The target is a ubiquitin-like domain-containing protein from Salicaceae.

Target sequence: MKVNIDFEGVNRQLIVRDDATVLDLKMKVQETFGFLATNQKLFINGSAMVDDYSKLVSYGMVDGANISFRFKILIQGQPNQFGNSKEYELFVDGSNTVLNLKQMLNSEYGIDIRTIKFKMDNNDNLDDNTKIWNYNIKPGSYLHMI

Starting minibinder: QTREEALAALSEAELERHIRFFRRQLRQLARQSGQSARYNRRQAEEYLMDFRIYYYRKRRERAARQ

This is the structural model for those sequences.
Amino acid sequence: MKVNIDFEGVNRQLIVRDDATVLDLKMKVQETFGFLATNQKLFINGSAMVDDYSKLVSYGMVDGANISFRFKILIQGQPNQFGNSKEYELFVDGSNTVLNLKQMLNSEYGIDIRTIKFKMDNNDNLDDNTKIWNYNIKPGSYLHMI
Amino acid sequence: QTREEALAALSEAELERHIRFFRRQLRQLARQSGQSARYNRRQAEEYLMDFRIYYYRKRRERAARQ
């Protein structure tokens, strides 16, 4: 089964077995694009394929299908009174803005957007209107809430 | 379908391929340091543990049929 993958304008055709699982496809994507399978979220026709062990055909995958993906980033929350912080996972692409990340944290985890400020090792306050690719945010990147 | 049901449905050959894949990934990740590398190693180790449990279960079941 031929699968067309697009990520940020880079297009590749992959070959997978007709009985392949979502995880099998993620492993193939890792071989092609270098992103860890565990940091991928795959989409067919705008819908996420969330169960790694389900067959691709159960999501309506057919020969020549077009797949997109998002990559995982990690957000370390503010420490609580005992010095512990929660980790949040988001699945994003490079065209997402910093504001989009705050909106995802609000919608997925209930965090008030007004309380969110991000820090990275090389930047103390990320700008809301900047796309995350401009901060060189990559699969598996850690952002810290300050 | 539950995660346990899904894992149980994988063939011995599929499980073996997945074990090889994640063992190779862990070797590559072992050369990396930092918070992201530690997180990624934990994720790969969890997948590998599940695949090994079900792989050896299938091997024992096959041997018992002898």
């Amino acid at each position: 089964m031929k699968v067309n993958i697009d990520f940020e304008g880079v297009n590749r055709q992959l070959i997978v077995r007709d009985d392949a699982t979502v995880l099998d496809l993620k492993m193939k994507v890792q071989e092609t694009f270098g992103f860890l399978a565990t940091n991928q979220k795959l989409f067919i026709n705008g819908s996420a394929m969330v169960d790694d062990y389900s067959k691709l055909v159960s999501y309506g995958m057919v020969d020549g299908a077009n797949i997109s993906f998002r990559f995982k980033i990690l957000i370390q929350g503010q420490p609580n009174q005992f010095g512990n912080s929660k980790e949040y996972e988001l699945f994003v692409d490079g065209s997402n803005t910093v504001l989009n990340l705050k909106q995802m944290l609000n919608s997925e985890y209930g965090i008030d957007i007004r309380t969110i400020k991000f820090k990275m090792d090389n930047n103390d306050n990320l700008d809301d209107n900047t796309k995350i690719w401009n901060y060189n945010i990559k699969p598996g990147s850690y952002l810290h809430m300050i | 379908q539950t995660r346990e049901e899904a894992l149980a449905a994988l063939s011995e050959a599929e499980l073996e391929r997945h074990i090889r894949f994640f063992r190779r990934q862990l070797r590559q990740l072992a050369r990396q340091s930092g918070q992201s590398a530690r997180y990624n190693r934990r994720q790969a180790e969890e997948y590998l543990m599940d695949f090994r449990i079900y792989y050896y279960r299938k091997r024992r079941e096959r041997a018992a049929r002898q």

Every structure and outcome here is a computed prediction, and none has been tested by experiment.

## Trial 1: L7→A / L29→R / Q43→R

In the starting binder, L7 rested on the target's Y53, L29 grazed target L36, and Q43 lay against target T38. The edited design ranked lower, so the start remained the working design.

A7 kept contact with Y53 and R29 settled against L36. R43 still met T38 but brought a positive charge near the target's K72. That repulsion may have contributed, as may the smaller side chain at 7.

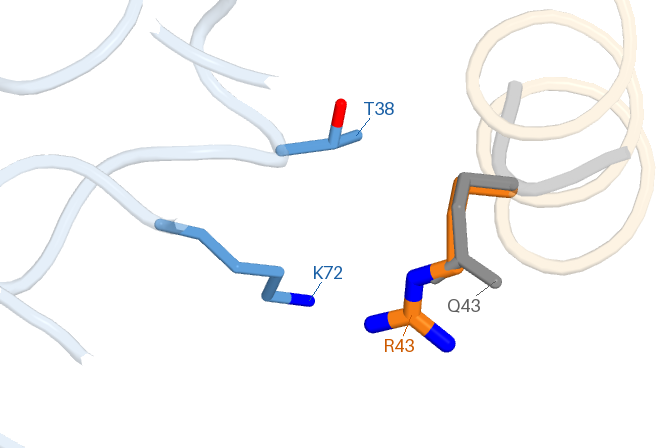
Q43→R beside target T38 and K72, with the old side chain gray, the new one orange and target residues blue. These views use one predicted model apiece and draw its polar contacts as dashes; the discussion ignores those that don't recur across predictions.

## Trial 2: F21→V / Q35→L / F51→V

The binder's F21 covered target M27 and Q30, while F51 sat against target L23 and Y53. Binder Q35 touched target Y142 and hydrogen-bonded to Q76. This combination ranked far lower.

No reliable bound structure emerged. Shrinking two aromatic rings probably removed much hydrophobic surface, but the blame cannot be divided among the edits.

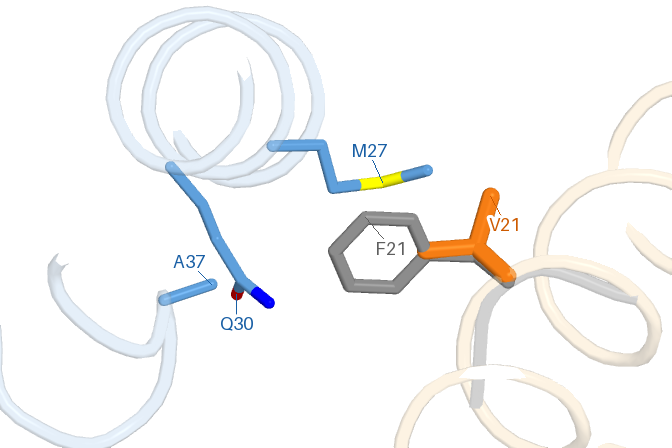
F21→V, laid onto the working design's pose, with target M27, Q30 and A37.

## Trial 3: Q35→P / Y39→H / Y56→H

Besides Q35, this trial changed two tyrosines on the binder's third helix. Y39 lay on target K72 and L74 and hydrogen-bonded to K72 and E89, while Y56 had no lasting target contact. The modelled interaction got stronger, and this became the working design.

P35 gave up the Q76 bond but stayed on Y142. H39 kept the tyrosine's hydrogen bonds and lay against L74 and E89, while H56 remained uninvolved. Nearby, binder R42 gained a salt bridge to target E87, and binder Q43 a hydrogen bond to K72. The smaller ring at 39 may have made room for this polar network.

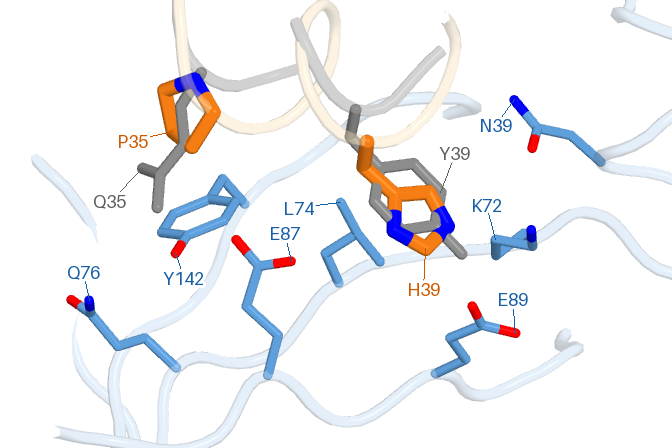
Y39→H and Q35→P among target K72, L74, Q76, E87, E89 and Y142.

## Trial 4: H18→S / N40→Q / Q43→Y

Binder H18 leaned on target L23 and M27. On the third helix, N40 touched target L36 and hydrogen-bonded to N39, while Q43 linked target T38 and K72. Together, the edits were predicted to be very harmful.

The model could not place the binder with confidence. Serine may have left a hydrophobic patch uncovered, and the larger residues at 40 and 43 may have disrupted closely spaced hydrogen bonds.

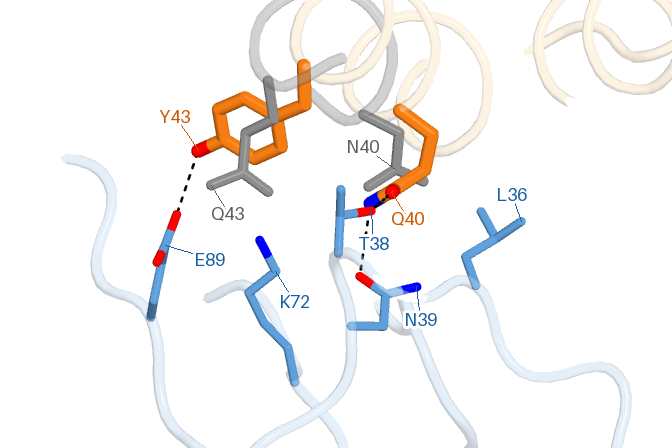
Q43→Y and N40→Q near target L36, T38, N39 and K72.

## Trial 5: L7→F

L7, on the binder's first helix, was one of several residues around the target's Y53. With phenylalanine there, the design ranked lower.

F7 met the same tyrosine and found no new partner. The contacts do not explain the loss, though a rigid ring may fit this space less well than leucine.

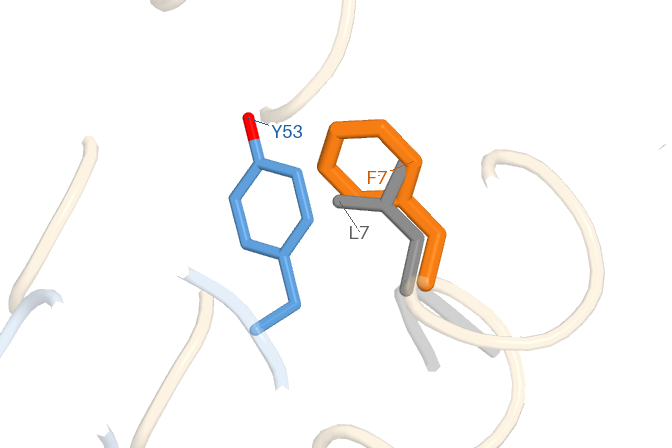
L7→F next to target Y53.

## Trial 6: P35→M

Near the start of the binder's third helix, P35 rested on target Y142. Methionine made the modelled interaction weaker.

M35 also reached Y142, so the partner was unchanged. One possibility is that methionine offers neither proline's backbone rigidity nor the original glutamine's hydrogen bond.

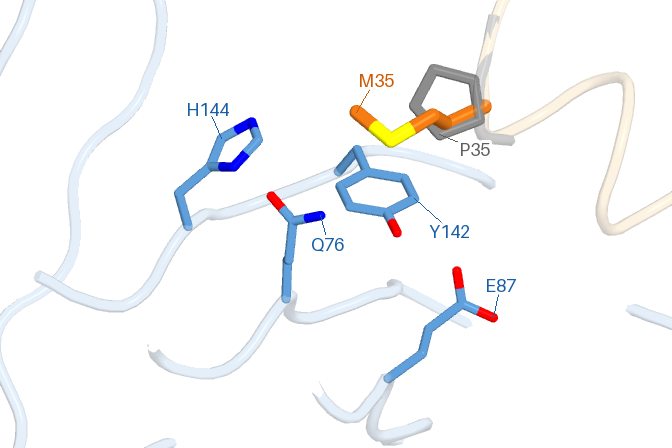
P35→M with target Q76, E87, Y142 and H144.

## Trial 7: R3→I / L10→Y / F21→V

Binder R3 lay against target Y53, the loop residue L10 brushed target T21 and Y53, and F21 covered target M27 and Q30. The variant ranked far below the working design.

Again there was no dependable pose to inspect. F21→V was shared with trial 2, which made the missing ring a suspect, although neither trial tested it alone.

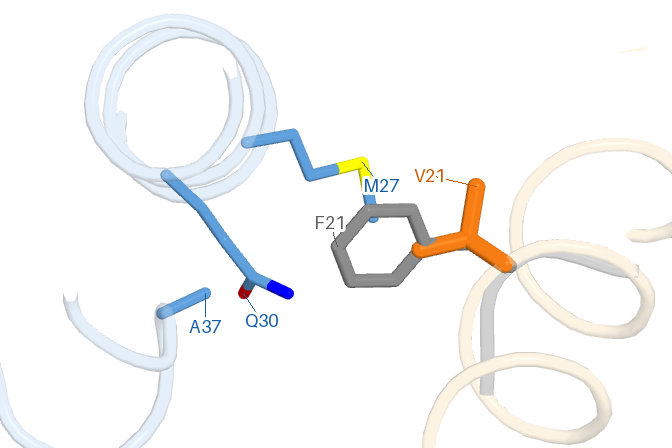
F21→V, placed on the working design's pose, beside target M27, Q30 and A37.

## Trial 8: Q43→L

The binder's Q43 both touched target T38 and hydrogen-bonded to K72. Leucine was predicted to be harmful here.

L43 preserved the T38 contact, but its hydrocarbon side chain could not accept a bond from lysine. The site seems to favor a compact, neutral, polar residue, which also fits the results with arginine and tyrosine.

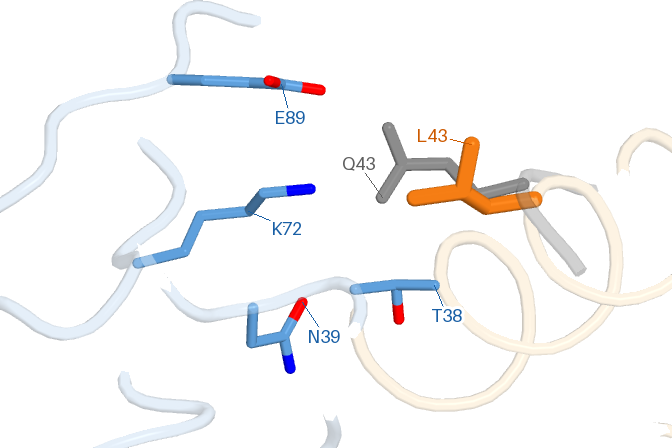
Q43→L near target T38, N39, K72 and E89.

## Trial 9: F22→H

F22, on the binder's second helix, sat against target L23 and T38. This single edit made the modelled interaction much weaker.

H22 only skimmed those residues, and binder H18 lost its contact with target M27. Histidine is smaller and more polar than phenylalanine, so it probably filled this greasy site poorly and unsettled its neighbors.

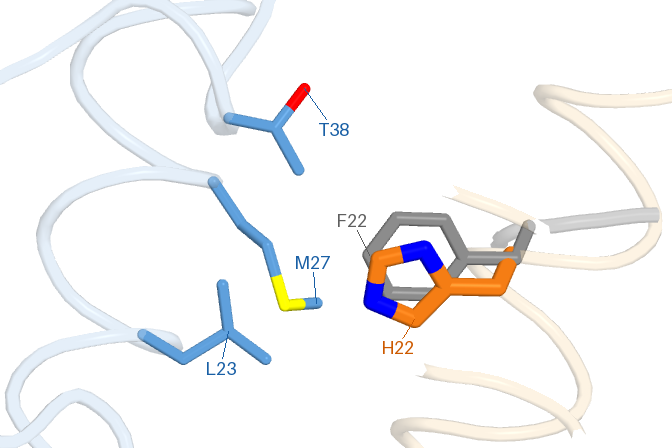
F22→H with target L23, M27 and T38.

## Trial 10: R3→K / L7→A / Q25→Y

Binder R3 and L7 both touched target Y53, while Q25 hydrogen-bonded to target Q30 and lay on L36. The resulting design ranked far lower.

K3 and A7 stayed on Y53. Y25 kept L36 and reached T38, hydrogen-bonding there instead of to Q30. New hydrogen bonds also formed elsewhere, but binder E14 came near the like-charged target D19. The binder may have shifted into a poorer fit, though no single edit can be blamed.

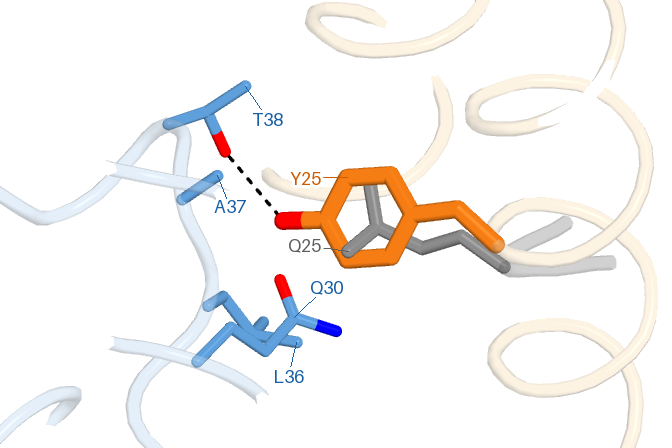
Q25→Y among target Q30, L36, A37 and T38.

## Trial 11: A6→I / L10→Q / Y47→P

Binder A6 touched target Y53, and L10 lightly met target T21 and Y53. In the third helix, Y47 spanned target T38 and Y53 and hydrogen-bonded to D52. The prediction was for a much weaker interaction.

I6 and Q10 kept similar contacts, but P47 retained only a faint touch on Y53. The binder's links from R42 to E87 and from Q43 to K72 also vanished. Proline is the likeliest cause, since it removes both ring and hydroxyl and tends to kink a helix when placed midway along it.

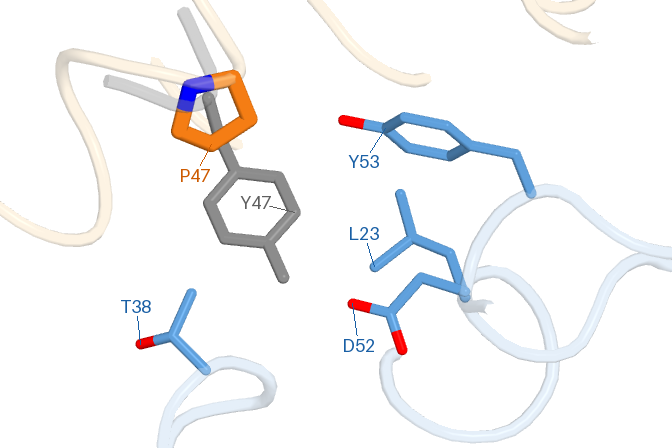
Y47→P with target L23, T38, D52 and Y53.

## Trial 12: F21→G

This time the binder's F21, lying over target M27 and Q30, was changed alone. The design ranked far lower.

G21 hardly reached M27. Binder F22 picked up that contact, but H18 lost it, N40 lost its bond to target N39, and Y47 came off target Y53. Alongside the valine variants, this suggests that the large ring helps seat the whole binder. Glycine may also have loosened the helix.

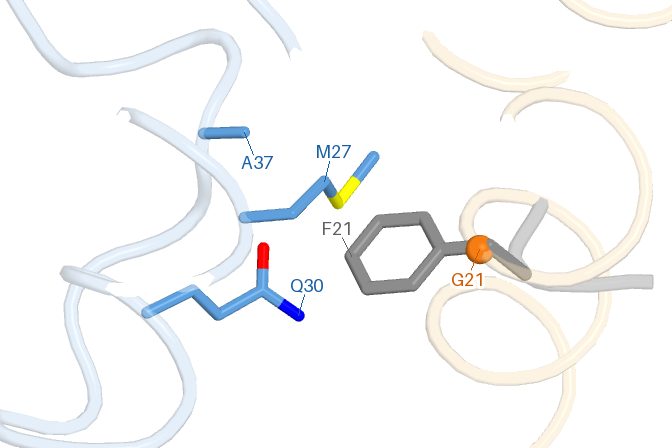
F21→G beside target M27, Q30 and A37.

## Trial 13: R3→H / L7→T / F22→V

The binder's R3 and L7 lay against target Y53, and F22 against target L23 and T38. These edits were predicted to do considerable harm.

H3 gained a hydrogen bond to target D51, and both it and T7 touched Y53. V22, however, had no consistent target contact, and binder Y47 left Y53. Given trial 9, a new bond at the edge probably could not make up for losing the central phenylalanine.

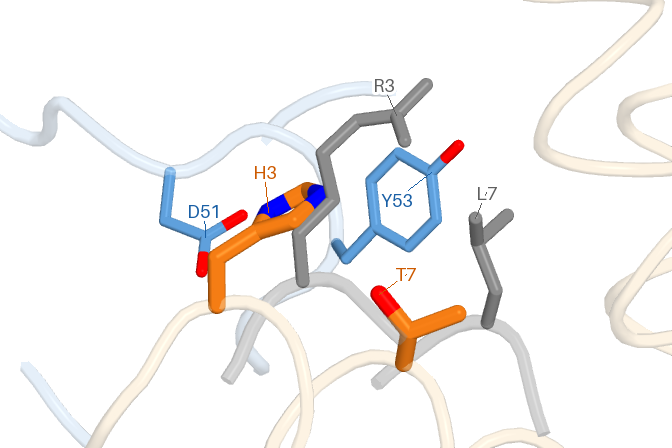
R3→H and L7→T near target D51 and Y53.

## Trial 14: H39→Y

Binder H39 hydrogen-bonded to target K72 and E89 and rested on L74 and E89. Restoring the original tyrosine made the modelled interaction weaker.

Y39 made the same hydrogen bonds, but binder R42 lost its salt bridge to E87 and Q43 its bond to K72. This isolated one edit from trial 3, and suggests that histidine helped by letting its neighbors reach their partners.

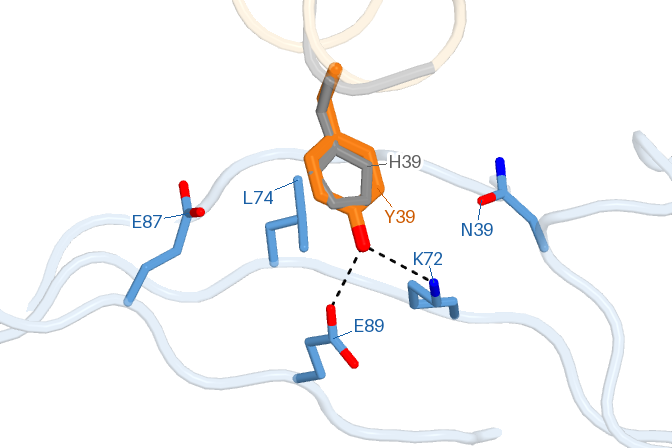
H39→Y with target K72, L74, E87 and E89.

## Trial 15: P35→Q / F51→V / R59→Q

Binder P35 sat on target Y142, F51 touched target L23 and Y53, and R59 had no persistent contact. The combination was predicted to be harmless, ranking about level, and the working design was kept.

Q35 recovered its hydrogen bond to target Q76, V51 kept Y53 but lost L23, and Q59 stayed uninvolved. Unless gains and losses cancelled, position 51 tolerates a smaller residue, which further points to F21→V in trial 2.

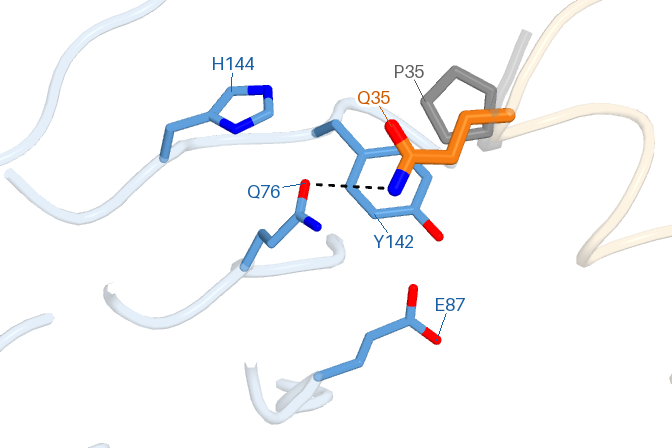
P35→Q near target Q76, E87, Y142 and H144.

## Trial 16: A6→V

The small A6, on the binder's first helix, touched target Y53. Valine lowered the design's rank.

V6 met Y53 and gained nothing else, so the contacts leave the result unexplained. Side chains that branch next to the backbone, like valine and the earlier isoleucine, suit helices less well than alanine, which may have mattered.

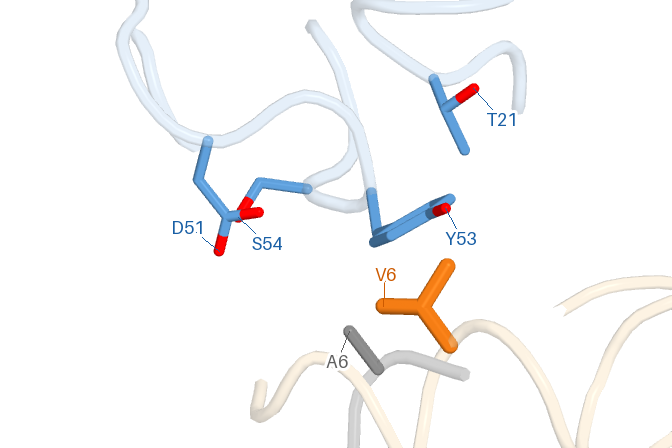
A6→V with target T21, D51, Y53 and S54.

## Trial 17: A6→P / L7→I / R17→K

Binder A6 and L7 both met target Y53, while the binder's R17 sat near the target's own, equally positive R17. The ranking was essentially unchanged, and the edits were not carried forward.

P6 added contact with target D51, I7 stayed on Y53, and K17 formed a salt bridge with target D24. Meanwhile, binder E14 and R42 lost their salt bridges to K55 and E87, and Y47 left Y53. These changes plausibly offset each other.

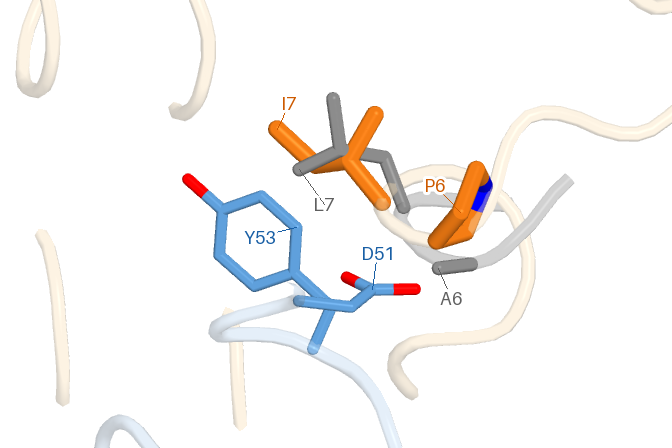
A6→P and L7→I beside target D51 and Y53.

## Trial 18: A6→R / E14→Q / E16→R

Binder A6 touched target Y53. E14 formed a salt bridge with target K55 but also sat near the negative D24, and E16 had no regular contact. The variant ranked higher and became the working design.

R6 lay along Y53 and formed a salt bridge with target D51. Q14 gave up the K55 bridge and the D24 repulsion, only brushing T21 and D24, while R16 made no lasting contact. The binder's R17 also no longer crowded the target's R17. All three edits made the binder more positive, which probably suits this aspartate-rich region, though none was tested alone.

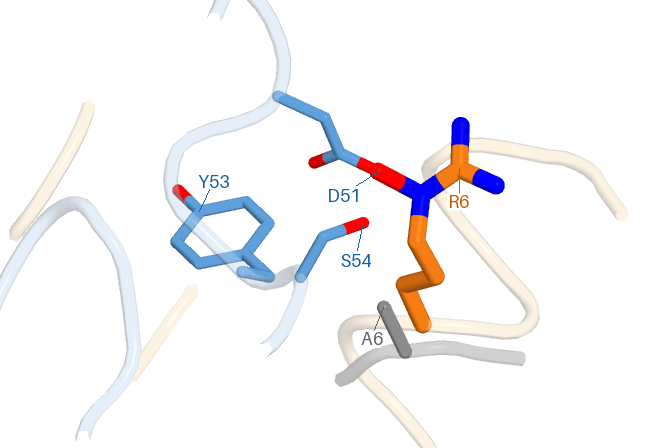
A6→R with target D51, Y53 and S54.

## Trial 19: H18→F

Binder H18 lay on target L23 and M27, next to the binder's F21 and F22. Phenylalanine was predicted to be helpful, and the edit was kept.

F18 held both contacts and extended to target D24. A larger, nonpolar ring probably covers the leucine and methionine better, mirroring the loss seen with the opposite swap at position 22.

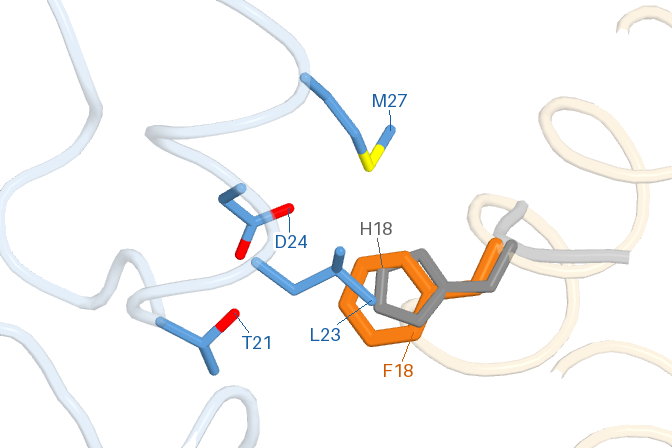
H18→F among target T21, L23, D24 and M27.

## The best design

The design from trial 19 was the best overall, ranking far above the start with a confidently predicted interface. It carried A6→R / E14→Q / E16→R / H18→F / Q35→P / Y39→H / Y56→H.

Final sequence: QTREERLAALSEAQLRRFIRFFRRQLRQLARQSGPSARHNRRQAEEYLMDFRIYYHRKRRERAARQ

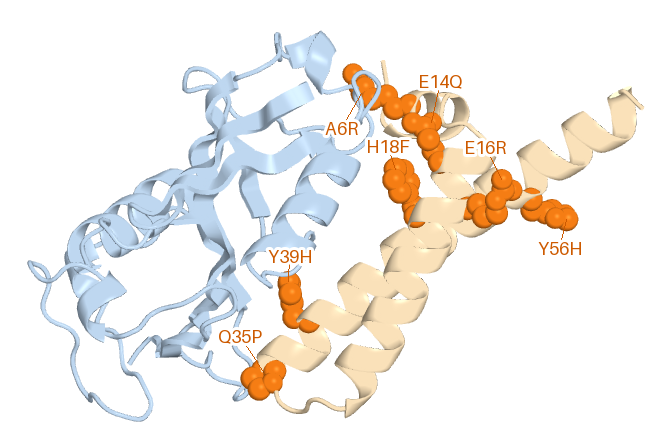
The final complex, with the target pale blue, the binder pale orange, and side chains that differ from the start as orange spheres.

## What this target wants

Above all, the predictions favor large hydrophobic rings at binder positions 18, 21 and 22, covering target L23, M27 and T38. Smaller or more polar residues there appeared only in much lower-ranking designs. Binder Y47, which touches target T38 and hydrogen-bonds to D52, also looks worth keeping, while position 51 seems more forgiving.

Around target K72, E87 and E89, the models prefer compact hydrogen-bonding side chains: histidine at binder position 39 and glutamine at 43. Binder Q25 and N40 add bonds to target Q30 and N39, though neither was tested alone. At 35, proline outranked methionine, and glutamine appeared tolerable.

Near target D24 and D51, the predictions lean toward positive or neutral residues. In the final model, binder R6 paired with D51, R17 paired with D24, and position 14 was uncharged. Extra hydrophobic bulk around target Y53, as valine at 6 or phenylalanine at 7, was disfavored. The predictions also argue against proline or glycine at mid-helix contact positions, and against sacrificing a central ring for a peripheral hydrogen bond.